Review of a minibinder series against HtdA

The starting design was an 84-residue minibinder that lay against HtdA, a protein from Enterobacterales, using its second and third helices. All structures and binding outcomes described here came from computation, and none was measured in an experiment.

Target sequence: MLSRNSLIHGLRRNELIEVLNASDYPIVHKDNSFTPEELKWARPVLFDIDELHISIAPLSSVKYDWDMAPVDTILIEVIVPALDTDLVEEEDSLLRDSGVGYILYEPAGASIRRTVTFVGGVTPDNMLYQLHLMLLSALHLLHEDVGDDS

Starting design: MAEEMRKIIKDHREYVEELLASGGYKTKKGQKEFYKAVIQFVKNVKQYFANSNDSEDTIAKIAKLIEAAQELTQKALIEVFKAQ

Here is the predicted structure of the unmutated complex.
């Protein structure tokens, strides 16, 4: 079990899953569909929180066993289903200005993205807080797209 | 700068505590206001560390207060997702 003062200098796929499972988020894992052979490649950790689809993977797309070789940088991607282009552009500007992340508009919807580097050491709480901010931004976008905000 | 930042932290914590106590985090309007408040707090924290001329001791004390506020904010966000 990782303590909140533990420093992560490199992250293996299984270690990421352990941090996520220790969190209080209502995570629904999607990576149980991978075969053992598929897991030998740097496959992302995929999970859902409600309607949000999250992908976390090594920043570089390389073919290696992520369970056996830790990576020093990951890309976190939170996908919010289909959104208005003007809303996405406004949110992208806000996220870039605040340092929370950035948004790419894709056919599947808005993709909120951020890299996390472990060089120098990062605590589990700090990594989870970065995900926190992205999730809050995603929820905001989801509510603006779907809903009445009165 | 430190005095202003302490007030910003205190106001943010009080806002988040009220959001949790009132149940405001369960509504779309409350969640929208929460998002705006958190983004503003992130900006204020970034600005403080970028521009501060406070002593190292003062900065360390402010950083500890910011961490406590971030932990409280994290609790509120988890409650938002649990309420979905």
């Amino acid at each position: 079990m990782l303590s909140r003062n533990s420093l992560i200098h490199g992250l293996r796929r299984n270690e990421l899953i352990e941090v996520l499972n220790a969190s209080d988020y209502p995570i629904v894992h999607k990576d149980n569909s991978f075969t053992p052979e598929e897991l030998k490649w740097a496959r992302p950790v995929l999970f859902d929180i409600d309607e949000l689809h999250i992908s976390i993977a090594p920043l570089s797309s390389v073919k290696y066993d992520w369970d056996m070789a830790p990576v020093d940088t990951i890309l976190i991607e939170v996908i919010v289903p289909a959104l208005d282009t003007d809303l996405v552009e406004e949110e992208d500007s806000l996220l870039r200005d605040s340092g929370v992340g950035y948004i790419l508009y894709e056919p599947a919807g808005a993709s909120i993205r951020r890299t996390v580097t472990f060089v120098g050491g990062v605590t589990p709480d700090n990594m989870l807080y970065q995900l926190h901010l992205m999730l809050l931004s995603a929820l905001h976008l989801l509510h603006e797209d779907v809903g009445d905000d009165s | 700068m430190a005095e202003e930042m302490r007030k910003i932290i205190k106001d943010h914590r009080e806002y988040v505590e009220e959001l949790l106590a009132s149940g405001g985090y369960k509504t779309k309007k409350g969640q929208k206001e929460f998002y705006k408040a958190v983004i503003q707090f992130v900006k204020n924290v970034k600005q403080y560390f970028a521009n501060s001329n406070d002593s190292e001791d003062t900065i360390a004390k402010i950083a500890k207060l910011i961490e406590a506020a971030q932990e409280l904010t994290q609790k509120a966000l988890i409650e938002v997702f649990k309420a979905q």

On binder helix 2, F34, V38, I39 and V42 covered a leucine-rich patch formed by target L94, L133 and L136. Binder Y35 lay against target L94, L136, S137 and H140 and hydrogen-bonded to E91. Polar residues flanked this patch: binder K28, Q31 and K32 met the target around H143 and E144, while binder K43 and K46 reached target D97.

On helix 3, binder Q70 rested on target Y129, and binder E71 paired with target R4. Binder Q74 and L77 met target H132, and binder I78 touched target D24 and Y25. Near the end of the helix, binder F81 sat in a hydrophobic pocket lined by target Y25, P26, I49, L52, L135 and L139. Each mutant was made from the current lead, initially this design, and compared with it.

1. K46N ranked about the same as the starting design. The lysine had hydrogen-bonded to the backbone of target D97, and the asparagine bonded to the backbone of neighboring S98 instead. One polar contact apparently stood in for the other, and the change was not kept.

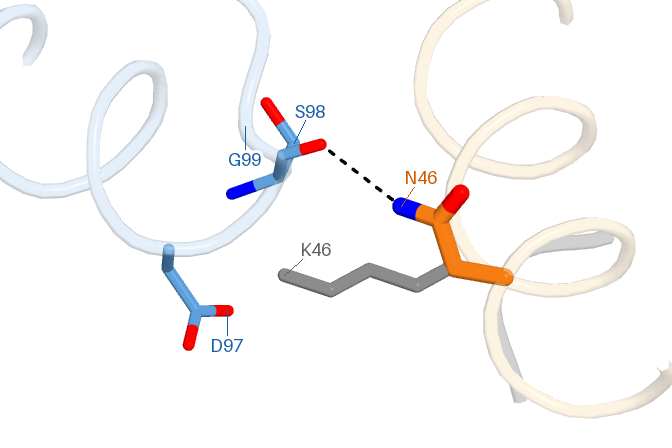
K46N beside target D97, S98 and G99, with the old side chain in gray, the new one in orange and the target's residues in blue. Only one of the repeated predictions is pictured each time, with dashes for its possible hydrogen bonds; the description keeps to bonds found in a majority of the models.

2. Q74A was favored by the calculation. The glutamine had both hydrogen-bonded to target H132 and rested against it, whereas the alanine kept only the nonpolar contact. A hydrogen bond does not always repay the cost of desolvating and immobilizing a long polar side chain. Alanine also suits a helix and may have allowed a closer fit. This mutant became the current lead.

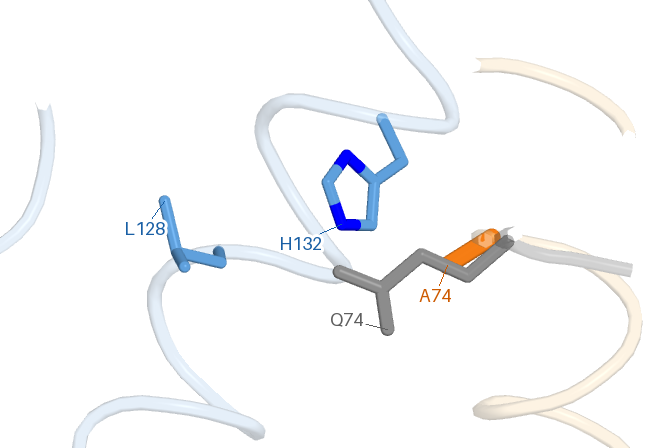
Q74A with target L128 and H132.

3. F81I with Q84R ranked worse than the current lead. The isoleucine still reached target Y25, P26 and I49 but lost L52, L135 and L139. At the binder's C-terminus, where the glutamine had only grazed the target, R84 formed salt bridges with target D50 and E51, touched L139 and hydrogen-bonded to H143. These additions probably could not offset a less well filled pocket, although the two changes were not tested separately.

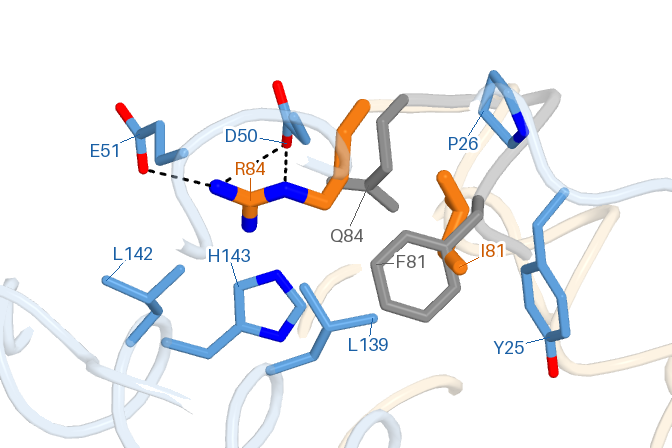
F81I and Q84R among target Y25, P26, D50, E51, L139 and H143.

4. I39V and F81I together weakened the modelled interaction. Binder I39 had only brushed target S98, V100 and S137 in the current lead, and the valine settled against target L94. Binder I81 this time held target Y25, L135 and L139 while losing P26, I49 and L52. New contacts from binder K32 to target H140 and binder Q84 to target L139 did not rescue the mutant. Isoleucine had now covered a different part of the pocket in each mutant, suggesting that it was too small to span it.

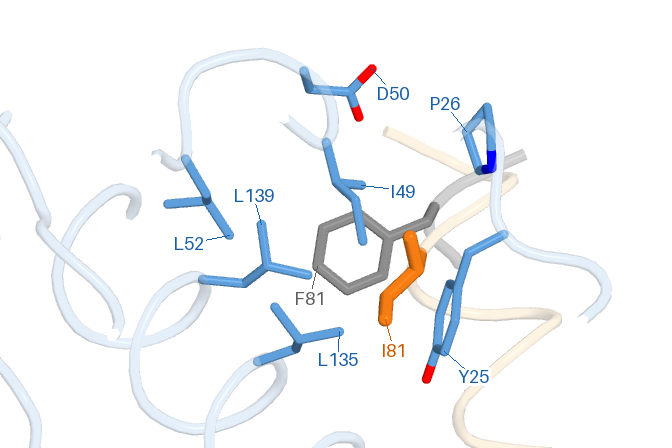
F81I with target Y25, P26, I49, L52, L135 and L139.

5. K32L combined with K82E ranked far worse. Binder K32 had formed salt bridges with target E144 and D148, and binder K82 had lain just within reach of target D24. The mutant could not be placed reliably on the target, so its contacts were unknown. Both changes removed positive charge near acidic target residues, and the glutamate may have added repulsion, but their shares of the loss could not be separated.

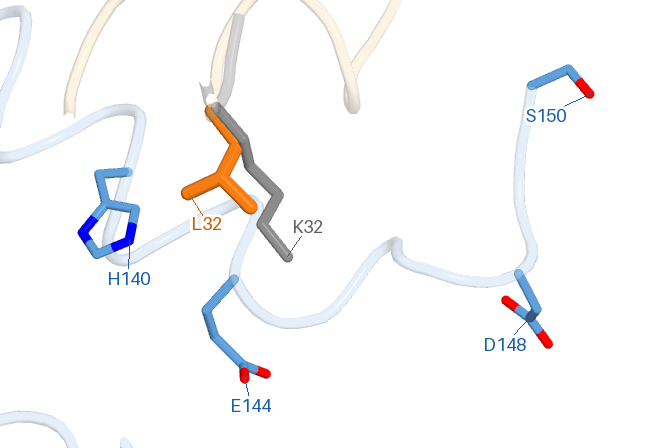
K32L near target H140, E144, D148 and S150.

6. A74T with L77W was strongly disfavored by the calculation. In the current lead, both binder residues lay against target H132, and L77 also touched target L136. No dependable binding arrangement emerged for the mutant. Crowding was a plausible cause, since both side chains grew on a closely fitted face of the helix, and threonine is also a poorer helix former than alanine.

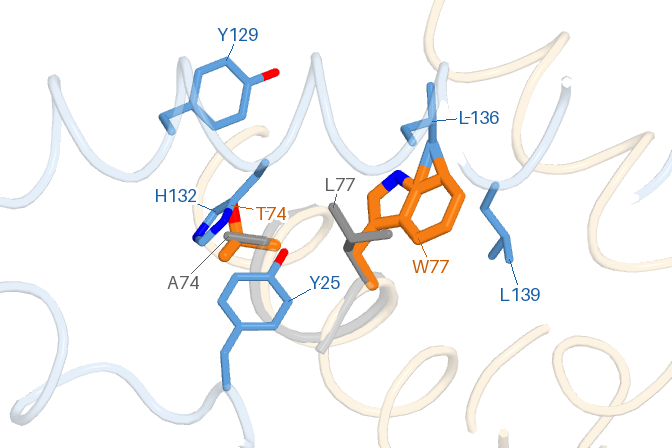
A74T and L77W with target Y25, Y129, H132, L136 and L139.

7. K32Y and K46H gave a mutant expected to be a much weaker binder. The changes removed the lysine that paired with target E144 and D148 and the one that bonded to the backbone of target D97. The resulting complex was too uncertain to interpret. Since position 46 had tolerated asparagine, and both mutants lacking K32 had fared badly, loss of the charge at 32 was the likelier cause, though an unproven one.

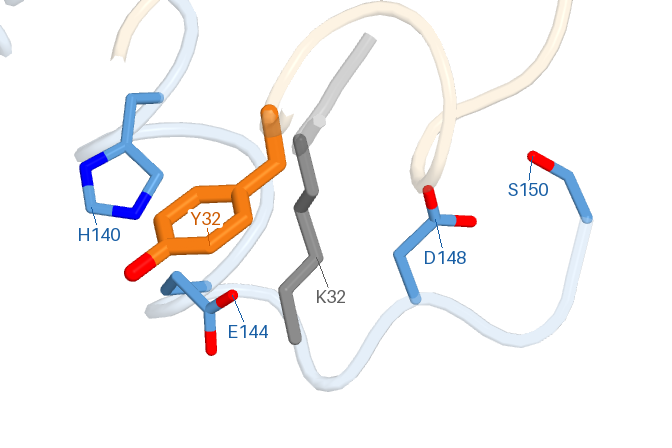
K32Y beside target H140, E144, D148 and S150.

8. Y35L, made alone, ranked far worse. The tyrosine had laid its ring against target L136, S137 and H140 and hydrogen-bonded to target E91. With leucine there, the calculation found no convincing placement for the binder. Hydrophobicity alone appeared insufficient at this site, as leucine has neither a flat ring nor a polar tip to offer the target's carboxylate.

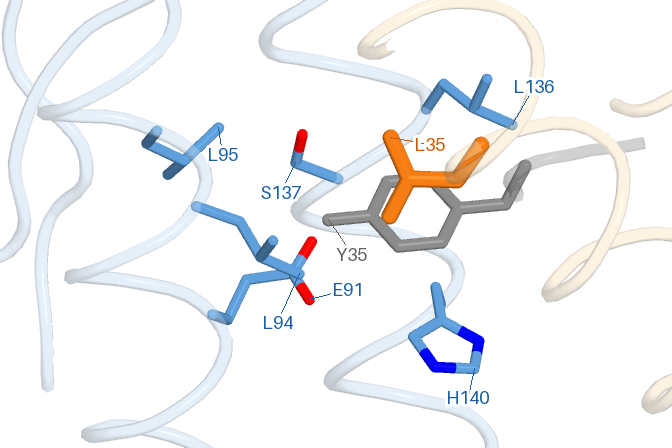
Y35L among target E91, L94, L136, S137 and H140.

9. F81A made the modelled interaction much weaker. The phenylalanine had bridged target Y25, P26, I49 and L52 to the helix carrying L135 and L139, and the alanine mutant had no well-defined position on the target. A methyl group would leave most of that pocket empty. This single change showed the importance of F81 and supported the idea that F81I had contributed to the earlier losses.

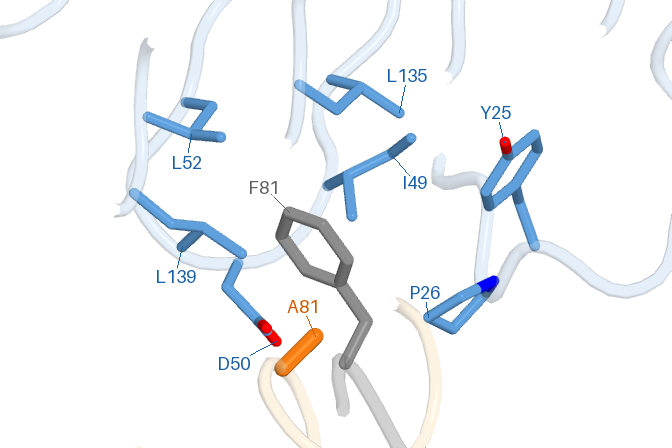
F81A with target Y25, P26, I49, L52, L135 and L139.

10. V38L with Q70V ranked far below the current lead. Binder V38 had rested on target L136, and binder Q70 on target Y129. The mutant's structure was too doubtful to show what replaced these contacts. Leucine may have been too large for the space at 38, or the branched valine may have suited helix 3 poorly, but the contacts did not settle the matter.

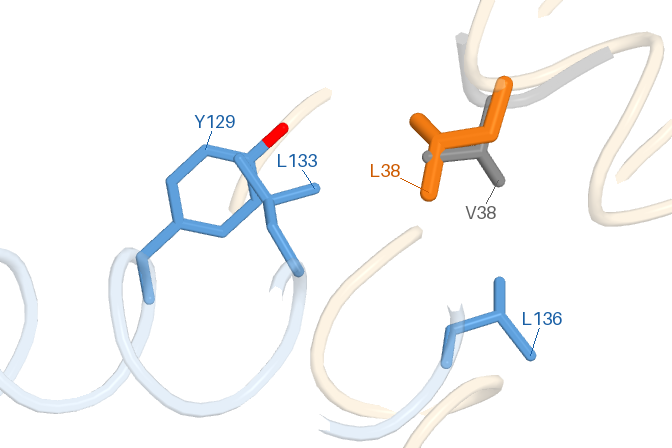
V38L beside target Y129, L133 and L136.

11. K28R with K36Y strengthened the modelled interaction. The arginine kept the lysine's contact with target H143 and added a salt bridge to target D148. Binder K36 had made no consistent contact, whereas the tyrosine lay against target L94 and H140 and hydrogen-bonded to the histidine. Binder K32, I78 and Q84 gained contacts with target H140, H132 and L139, respectively, while binder Q31 lost its hydrogen bond to target H143. Either change could have helped by widening the interface, and both joined A74 in the current lead.

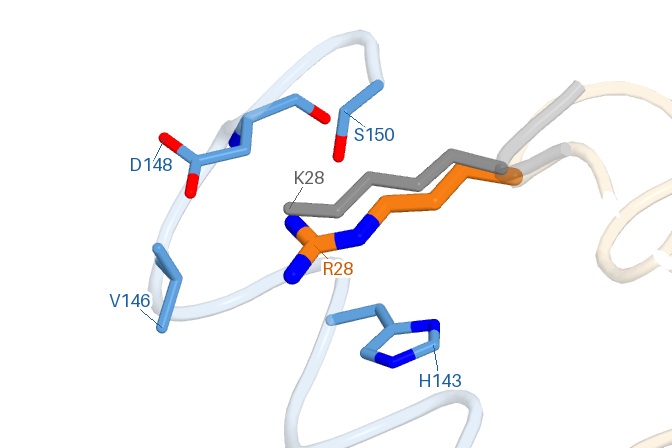
K28R near target H143, V146, D148 and S150.

12. V42Q with L77I ranked far better. Binder V42 had touched target S98 and L133. The glutamine kept L133 and reached target Y129, resting against it and forming a hydrogen bond. Binder I77 met the same target residues as the leucine had, H132 and L136, and binder R28 gained a hydrogen bond to target H143. The link to Y129 was the most visible difference, but a better fit of isoleucine could also have contributed. Both changes were carried into the current lead.

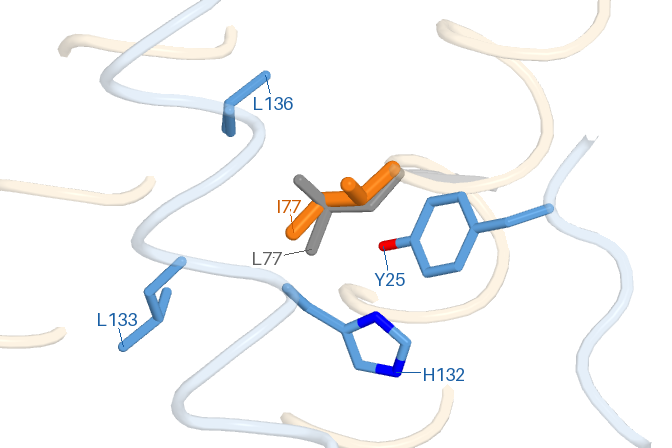
L77I with target Y25, H132, L133 and L136.

13. Y35V and I77R together were heavily disfavored by the calculation. No trustworthy complex was obtained. Valine could not reproduce the tyrosine's hydrogen bond to target E91 and offered less surface to L136, S137 and H140. The arginine brought a long, charged side chain to where isoleucine had lain on target H132 and L136. Given the result for Y35L, the change at 35 might have been enough by itself.

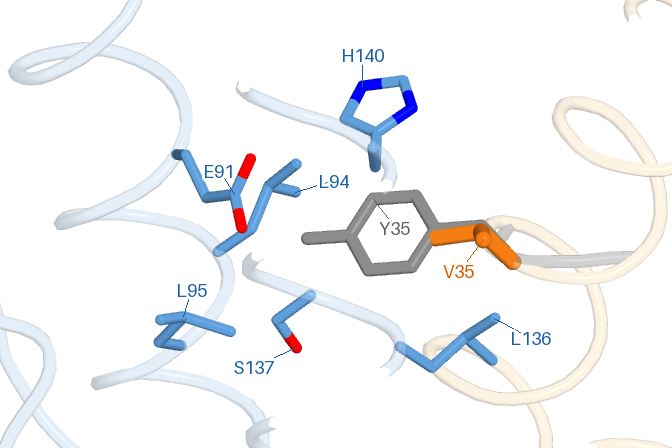
Y35V laid onto the earlier design's pose, with target E91, L94, L136, S137 and H140.

14. R28Q with Y35H left the ranking essentially unchanged, and neither change was kept. Binder Q28 still touched target H143 but lacked the arginine's hydrogen bond. Binder H35 reproduced the tyrosine's pattern, bonding to target E91 and lying against L136, S137 and H140. Set beside the leucine result, this suggested that the site preferred a flat ring able to donate a hydrogen bond, which either residue could supply.

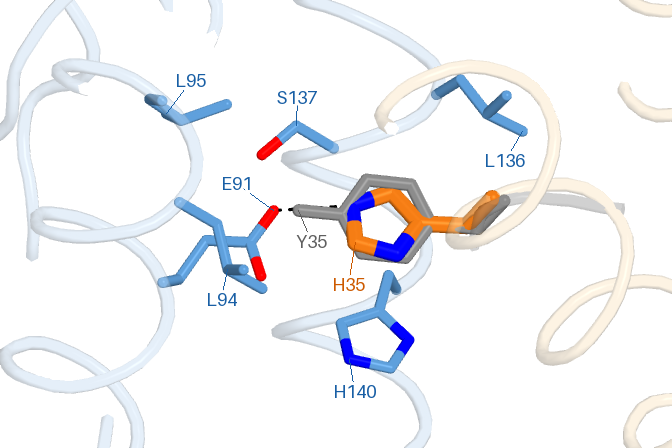
Y35H among target E91, L94, L136, S137 and H140.

15. R28D with Q70H ranked level with the current lead and did not replace it. The aspartate lost the arginine's hold on target H143 and found no lasting partner, while binder H70 rested on target Y129 as the glutamine had. Binder Y35 gained contact with target E91, and binder Q42 lost its hydrogen bond to target Y129. Tolerance of a charge reversal implied that position 28 contributed little. The Q42 hydrogen bond also seemed dispensable, at least in this setting.

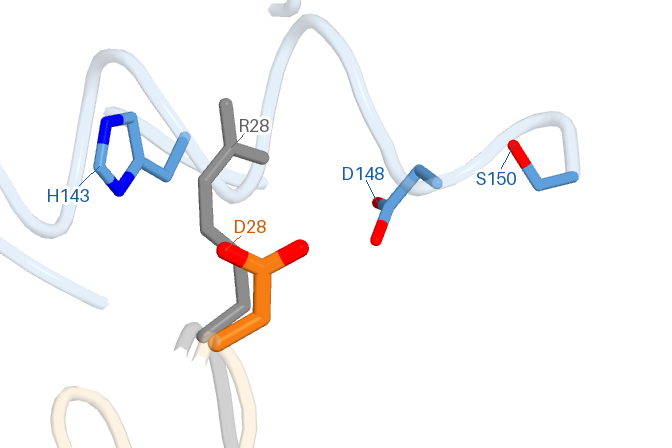
R28D near target H143, D148 and S150.

16. K43R with I77K was expected to be a far weaker binder. Binder K43 had lain against target D97 and S98, and binder I77 against target H132 and L136. The mutant's placement was unresolved. K43R preserved the charge, so suspicion fell mainly on I77K, which would have buried an ammonium group in a largely nonpolar contact. That reading agreed with the mutant containing I77R, although neither change at 77 was tested alone.

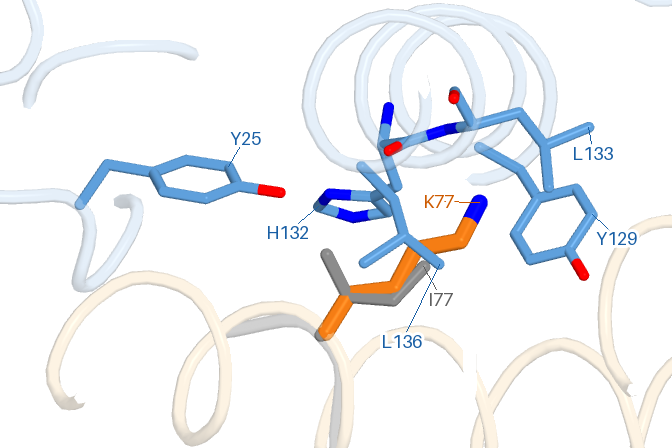
I77K laid onto the earlier design's pose, with target Y25, Y129, H132, L133 and L136.

17. Y35R with Q42M ranked worse. The arginine formed a salt bridge with target E91, touched L136 and H140 and hydrogen-bonded to H140, but lacked the tyrosine's contact with S137. The methionine left target Y129 and lay against S98, V100 and L133. Binder I39 gained target L94, but binder R28 lost its hydrogen bond to target H143, and binder K32 and Y36 lost close contact with target E144 and H140, respectively. Keeping a partner for E91 may explain why the loss was milder than with leucine or valine at 35. Either change could have caused the decline.

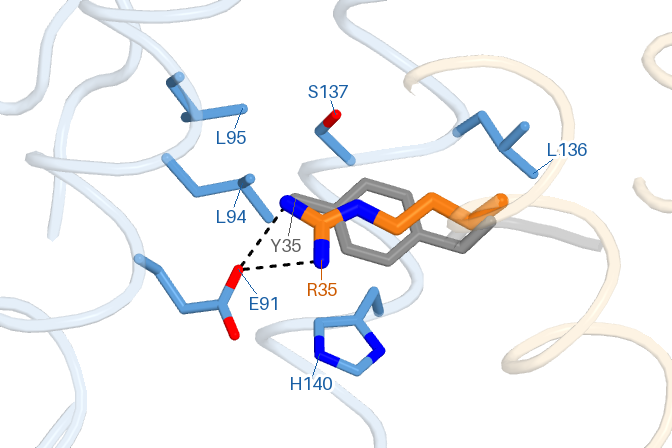
Y35R with target E91, L94, L136, S137 and H140.

18. Y36S with Q70K made no appreciable difference to the modelled interaction, and the current lead stood. The serine gave up the tyrosine's ring contact and hydrogen bond with target H140, while binder K70 remained against target Y129. Binder K32 lost close contact with target H140 and E144, and binder Q42 lost its hydrogen bond to target Y129. In exchange, binder Y35 gained contact with target E91 and L94, and binder I39 also reached L94. These gains may have compensated, so Y36 appeared replaceable.

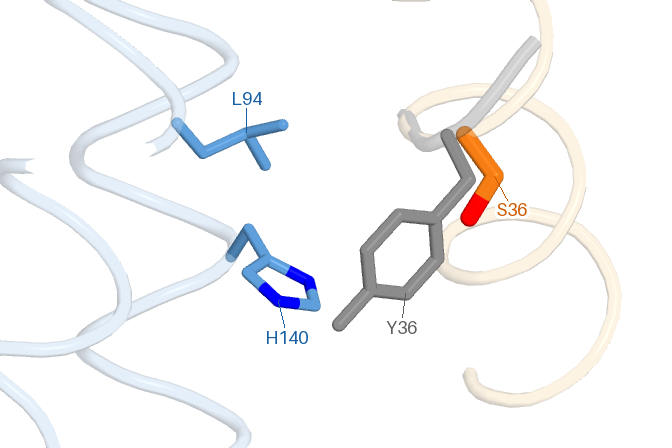
Y36S beside target L94 and H140.

The best design overall was mutant 12, which carried K28R, K36Y, V42Q, Q74A and L77I. It ranked far better than the starting design, and its interface was predicted with confidence.

Final design: MAEEMRKIIKDHREYVEELLASGGYKTRKGQKEFYYAVIQFQKNVKQYFANSNDSEDTIAKIAKLIEAAQELTAKAIIEVFKAQ

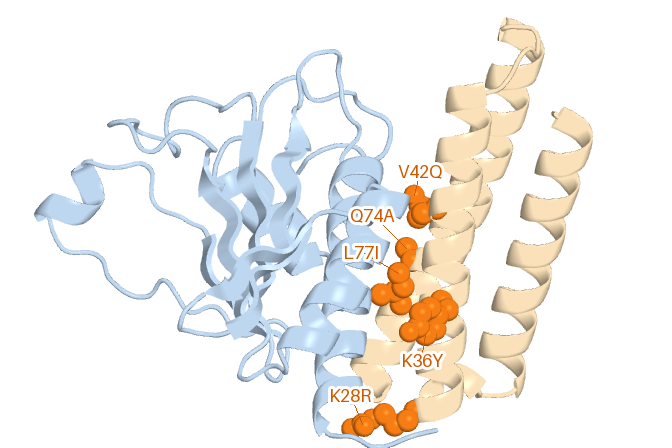
The whole final complex, with the target in pale blue, the binder in pale orange and the side chains that differ from the start as orange spheres.

Taken together, the predictions favored a binder that covered the target helix from Y129 to E144 and was anchored by aromatic residues at binder positions 35 and 81. Position 81 did best with phenylalanine spanning the pocket between target Y25, I49, L52, L135 and L139, and every mutant with a smaller residue there ranked lower. Position 35 did best with a hydrogen-bonding ring, tyrosine or histidine, that reached target E91 while lying on L136 and H140. Over target H132, alanine was preferred to glutamine at binder position 74.

The remaining preferences rested mostly on paired changes and were less certain. The predictions favored a compact aliphatic residue at binder position 77, with isoleucine there and glutamine at 42 the best combination tried. They also favored keeping valine at 38 and lysine at 32, the latter facing the acidic stretch around target E144. Binder positions 28, 36, 46 and 70 each accepted some substitutions and appeared to offer the most freedom. The changes to avoid, by these calculations, were aliphatic replacements for either aromatic anchor, charged or very bulky residues at 77, and loss of the positive charge at 32.